Researcher: The site on our target, a WYL domain-containing protein from Duncaniella, mixes nonpolar side chains with charges of both signs. How can a minibinder cover the former while accommodating the latter?

The target sequence is: MGVTRQIGDKPRHVVIDIDSTQAPYIESKPFHRSQKVEQRFDDGSIRISLKVVINNELVRLILGYGGHAEVIAPPELRVKVAESVIKAADRYRE

The starting binder, 68 residues long, is: SDERREFESFVAALREAAREGSARLIRIALRVLRDYARDNPEFRDELREVERELERALAEREREARRQ

Predicted structure:
Amino acid sequence: MGVTRQIGDKPRHVVIDIDSTQAPYIESKPFHRSQKVEQRFDDGSIRISLKVVINNELVRLILGYGGHAEVIAPPELRVKVAESVIKAADRYRE
Amino acid sequence: SDERREFESFVAALREAAREGSARLIRIALRVLRDYARDNPEFRDELREVERELERALAEREREARRQ
């Protein structure tokens, strides 16, 4: 199932930035066994990669980190997560 | 190919944002599209049509906001 309806059934290269407050937790409890730290930034944040099928379960895990996680790639996942964040924020708007 | 399939998945996501997304999401989708086109020039011509679709959708959302 793509970002709109279907993203496919094959693992994709997923890249996520995690801020410094959550980086230690993600390193101790990875999203998936394929998780690798690709870069550590000077501010204590990290960039990780995964090789995973993109599905609603992955999206829910990313959203659980709220503003501490940002999808960098692939671009269709970034758009899908952004949509969910905007919808959530709109529900709290007065 | 995997590259073609992945590109088509991305276009589908952009078109869904144009149909159903808020102005805020459409602005994000445009930025993502433009970055992708810069980094993947072989898809630039195909993305021009999708970019126009997003721009028309954004203008519609902005007109609706002004009428409220």

Modeller: The binder's first two helices face a largely helical stretch of the target, from Pro75 to Ile86, and also reach its Lys10 and Arg12. All structures and outcomes here are computed, and none has been confirmed by experiment.

Researcher: What does V32T do in the binder's second helix?

Modeller: It is predicted to be beneficial and is carried forward. Like valine, Thr32 rests against the target's Pro75, Arg78 and Val79, but it also hydrogen-bonds to Arg78. The gain probably comes from adding a hydroxyl while keeping the branched shape.

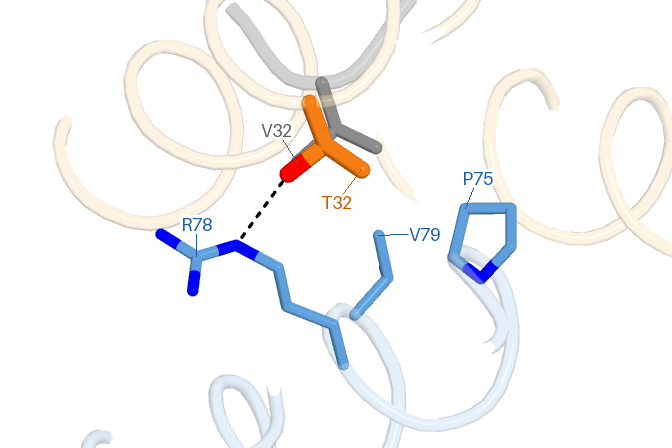
V32T beside target Pro75, Arg78 and Val79, with the old side chain gray, the new one orange and target residues blue. Only one of the repeated predictions is pictured each time, with dashes for its possible hydrogen bonds; the text counts only contacts that most of the models share.

Researcher: How about F10L/A29L?

Modeller: The pair is predicted to be strongly deleterious and is dropped. The binder's Phe10 lay against target Pro75 and Glu76, while its Ala29 grazed Val79. This candidate has no reliable placement, so lost ring packing and crowding at position 29 are only possible explanations.

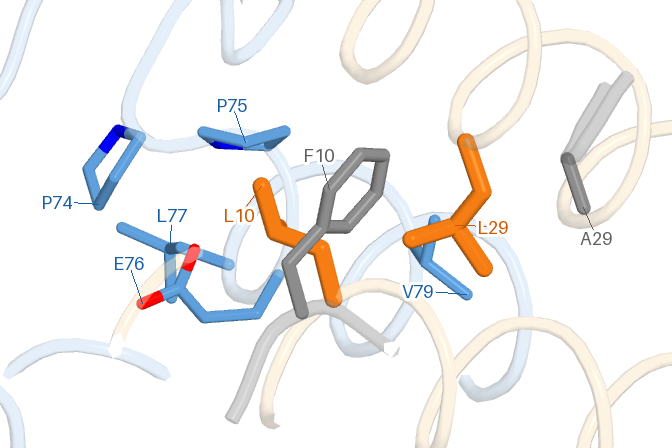
F10L/A29L overlaid on the earlier pose, near target Pro75, Glu76 and Val79.

Researcher: And A13K, in the first helix?

Modeller: The predicted effect is neutral, so Ala13 stays. Alanine contacts only target Glu76, whereas lysine extends along Val79 and Lys80 and forms a salt bridge with Glu83. Repulsion from Lys80 may offset those gains.

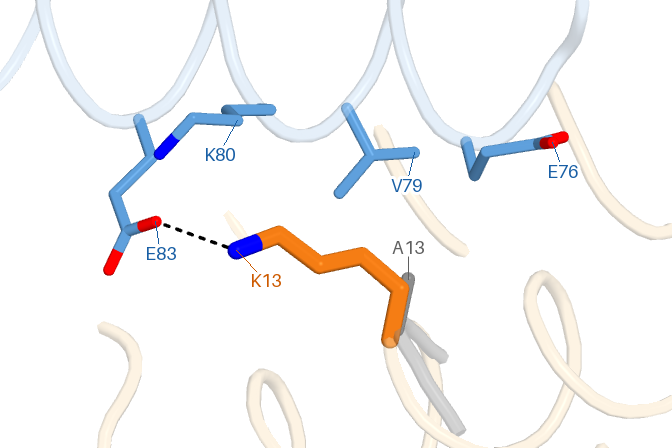
A13K with target Glu76, Val79, Lys80 and Glu83.

Researcher: What about the combination A13K/I28F?

Modeller: This candidate is predicted to be beneficial and becomes the best design so far. Lys13 makes the contacts just described. Where the binder's Ile28 met only target Ala82, Phe28 also covers Arg78 and Val79, although Thr32 loses its hydrogen bond. Since A13K alone was neutral, the broad ring likely supplies the gain, at least alongside Lys13.

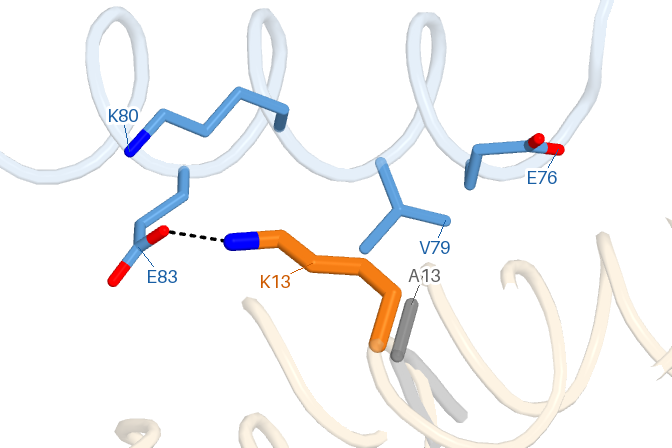
The A13K mutation of A13K/I28F, with target Glu76, Val79, Lys80 and Glu83.

Researcher: Does S9A matter?

Modeller: It is predicted to be neutral and is not kept. The binder's Ser9 only brushes target Glu76. Alanine sits more closely against it, but that small contact apparently adds little.

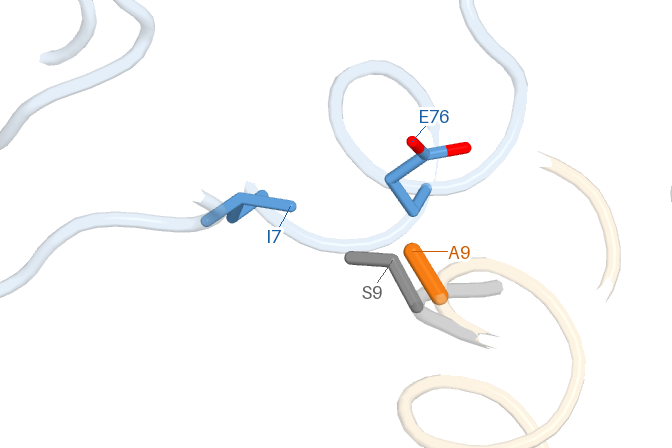
S9A near target Ile7 and Glu76.

Researcher: What happens with F10Y/L25F?

Modeller: The prediction is deleterious, so both are discarded. Tyr10 retains the contacts with target Pro75 and Glu76. In the second helix, Phe25 keeps leucine's contacts with Glu83 and Ile86 but trades Ala82 for Val79. The binder's Ser9 gains a hydrogen bond to Glu76, while its Thr32 leaves Pro75. Either larger side chain might disturb the fit.

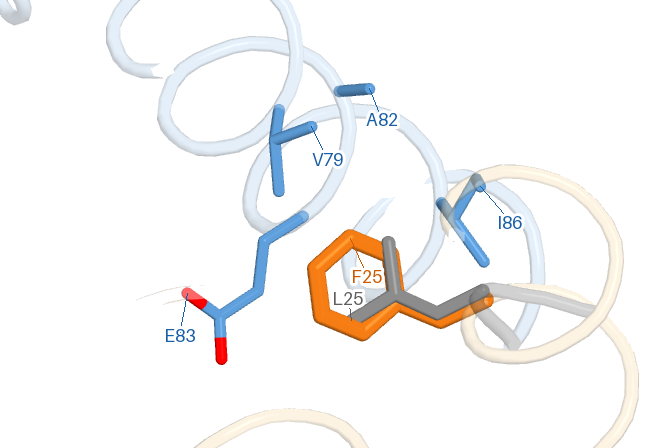
The L25F mutation with target Val79, Ala82, Glu83 and Ile86.

Researcher: And R5E/A17V, both in the first helix?

Modeller: Together they are predicted to be beneficial, and both join the best design so far. Arg5 put a positive charge near the target's Lys10, where Glu5 now forms a salt bridge. Val17 grazes target Val79, while alanine had no lasting contact. The binder's Glu6 also shifts its packing from Arg12 to Pro74, and its Lys13 no longer sits close to the charge of Lys80. Relief of repulsion is a plausible reason, but neither mutation is isolated.

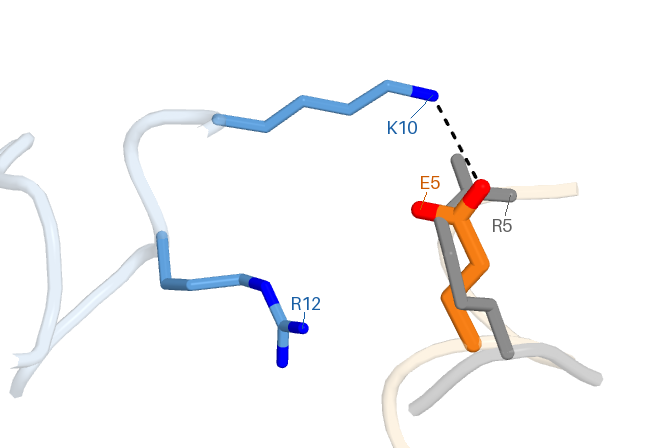
The R5E mutation near target Lys10 and Arg12.

Researcher: How does E5D/F10H fare?

Modeller: It is predicted to be deleterious and is set aside. Asp5 preserves the salt bridge with target Lys10. His10 contacts Pro75 and Glu76, where Phe10 was by now resting on Pro75 alone. However, the binder's Glu6 returns from Pro74 to Arg12, and its Thr32 loses Pro75. A more polar ring may suit the proline less well, though the shorter acid could also contribute.

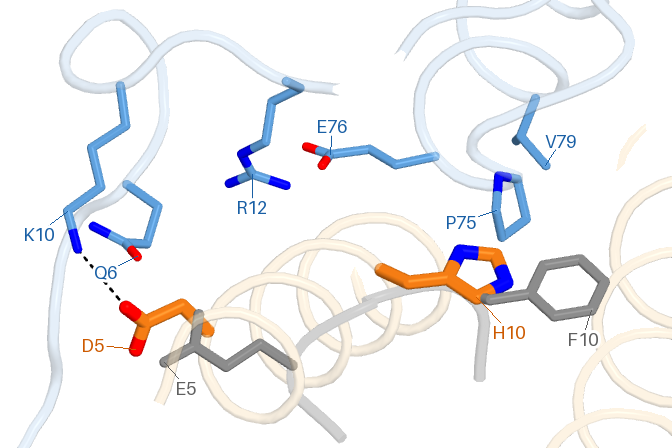
E5D/F10H with target Lys10, Arg12, Pro75 and Glu76.

Researcher: What of T32D/E49P?

Modeller: A strongly deleterious effect is predicted, and neither is retained. Asp32 gains a salt bridge with target Arg78 but gives up threonine's packing on Pro75 and Val79, possibly a poor exchange. Position 49 has no steady target contact either way, but proline could disrupt the binder's third helix.

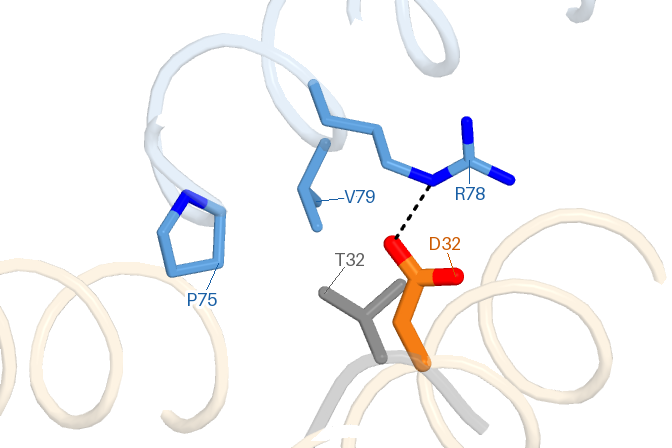
The T32D mutation with target Pro75, Arg78 and Val79.

Researcher: And F10E/E16R?

Modeller: This pair is predicted to be highly deleterious and is rejected. The binder's Phe10 covered target Pro75, and its Glu16 lay near the like-charged Glu83. No dependable pose emerges afterwards. Arginine could in principle complement Glu83, but glutamate at position 10 would replace a nonpolar ring with a charge near the target's acidic Glu76.

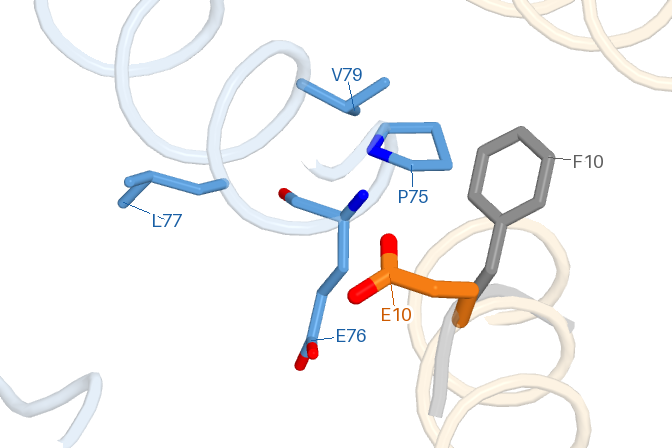
The F10E mutation overlaid on the earlier pose, near target Pro75, Glu76 and Val79.

Researcher: What does E5Q/R24K change?

Modeller: Its predicted effect is neutral, leaving the best design so far unchanged. Gln5 loses the salt bridge with target Lys10. In the second helix, Lys24 gains one with Asp90 while, like arginine, lying against Ile86 and near the positive Arg93. The two effects may cancel, or both may be small.

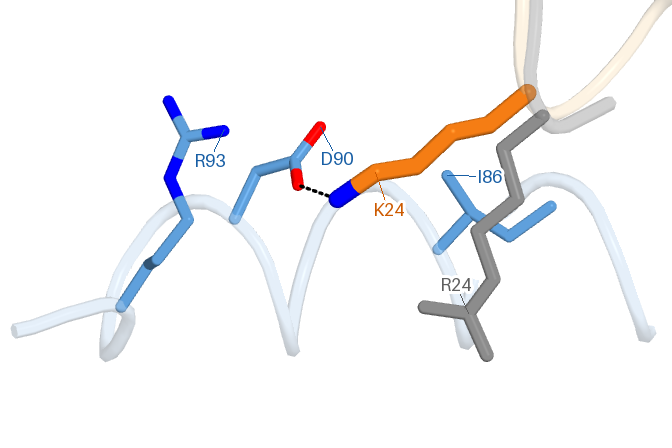
The R24K mutation with target Ile86, Asp90 and Arg93.

Researcher: How about F10D/E16Y?

Modeller: That is predicted to be severely deleterious and is not adopted. Tyr16 would remove the charge clash with target Glu83, while Asp10 removes the ring covering Pro75, and the binder cannot be placed with confidence. Each candidate lacking a ring at position 10 has lost its pose, which suggests the ring matters, though each carries a second mutation.

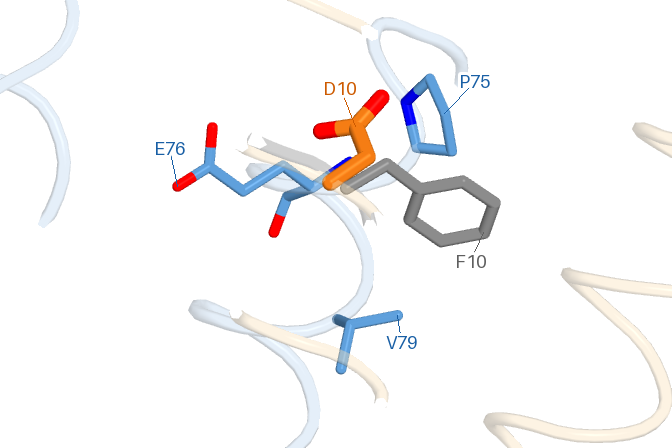
The F10D mutation overlaid on the earlier pose, near target Pro75, Glu76 and Val79.

Researcher: And E16K/R52G?

Modeller: The prediction is neutral, so neither is carried forward. Lys16 removes the negative charge near target Glu83 but finds no steady partner. Position 52, in the third helix, has no lasting target contact before or after. Position 16 thus seems tolerant, which points further toward position 10 as the cause of those lost poses.

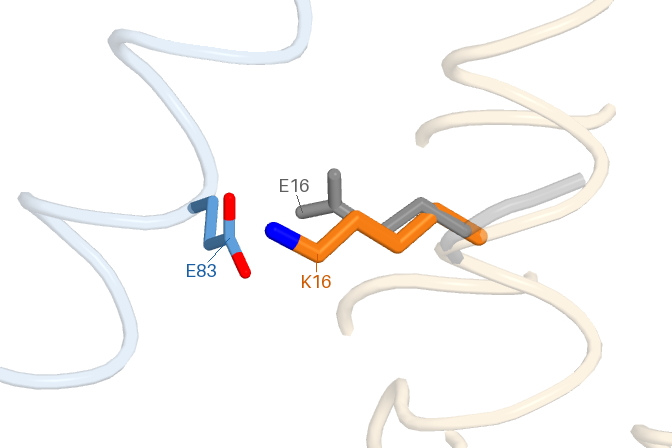
The E16K mutation near target Glu83.

Researcher: What does T32G do?

Modeller: It is predicted to be deleterious, so threonine stays. Glycine loses the contacts with target Pro75 and Val79 and also tends to destabilize helices. Together with the valine and aspartate results, this suggests position 32 needs a side chain that packs on both residues.

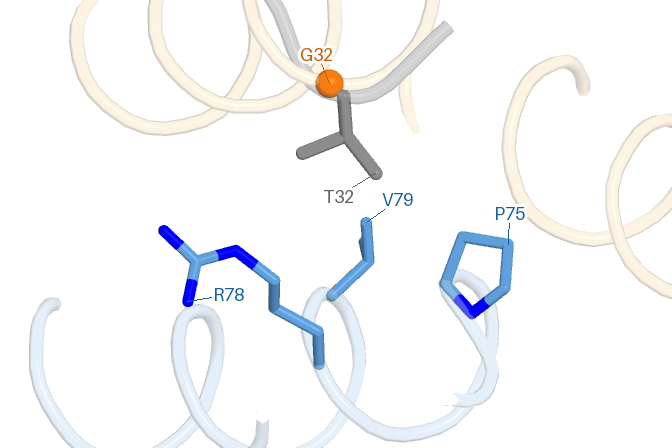
T32G with target Pro75, Arg78 and Val79.

Researcher: And S9K?

Modeller: This mutation is predicted to be neutral and is left out. Serine only skims target Arg12 and Glu76. Lysine packs against Glu76 but brings its charge near Arg12, and the binder's Glu6 loses Pro74. Gains and losses may balance.

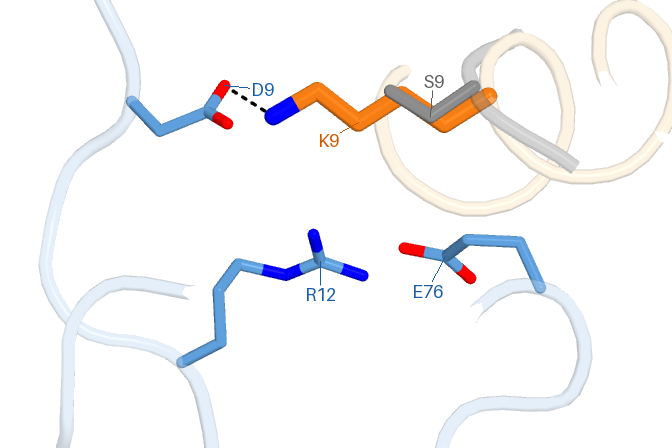
S9K near target Asp9, Arg12 and Glu76.

Researcher: What about R24I/F28Y?

Modeller: The pair is predicted to be deleterious and is discarded. Ile24 keeps the contact with target Ile86 and removes the charge near Arg93. Tyr28 stays on Ala82 and hydrogen-bonds to Arg78, but loses phenylalanine's packing on Arg78 and Val79. The binder's Lys13 also approaches target Lys80 again. Lost ring packing may outweigh the new bond, although the mutations cannot be separated.

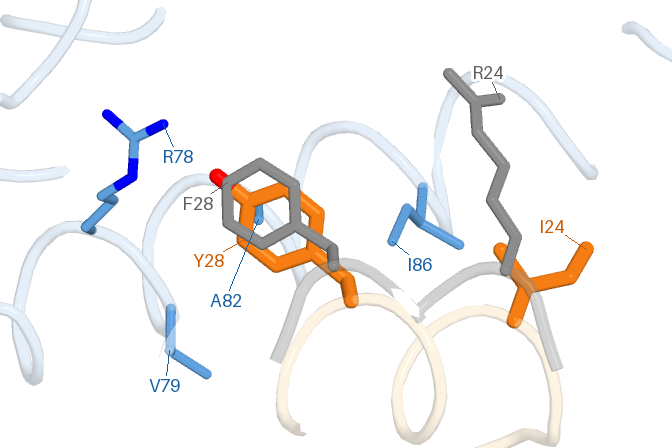
R24I/F28Y with target Arg78, Val79, Ala82 and Ile86.

Researcher: Which design comes out best overall?

Modeller: The one carrying R5E/A13K/A17V/I28F/V32T. It is predicted to be far better than the start, with a confidently modelled interface.

Its sequence is: SDEREEFESFVAKLREVAREGSARLIRFALRTLRDYARDNPEFRDELREVERELERALAEREREARRQ

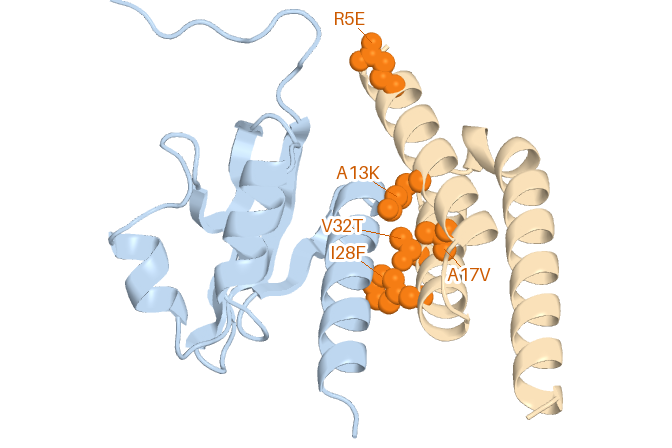
The whole final complex, with the target pale blue, the binder pale orange and side chains that differ from the start as orange spheres.

Researcher: So what does this target want from a binder?

Modeller: The predictions favor nonpolar coverage of the target's Pro75, Val79 and Ala82. On the binder, that means phenylalanine at position 10 against Pro75, phenylalanine at 28 across Arg78, Val79 and Ala82, and a small branched residue at 32, preferably threonine. Leu25 and Arg24 cover target Ile86, and Tyr36 adds to the packing on Pro75, though none of these was varied alone.

Around that core, the favored design pairs its Glu5 with target Lys10 and its Lys13 with target Glu83, with Val17 near Val79. Binder positions 9 and 16 appear more forgiving.

The predictions argue against glycine at 32 and, on evidence from paired mutations, against replacing either phenylalanine, enlarging Leu25, putting an acid at 32 or placing proline in the third helix. A new salt bridge or hydrogen bond is not expected to be worth giving up the central packing.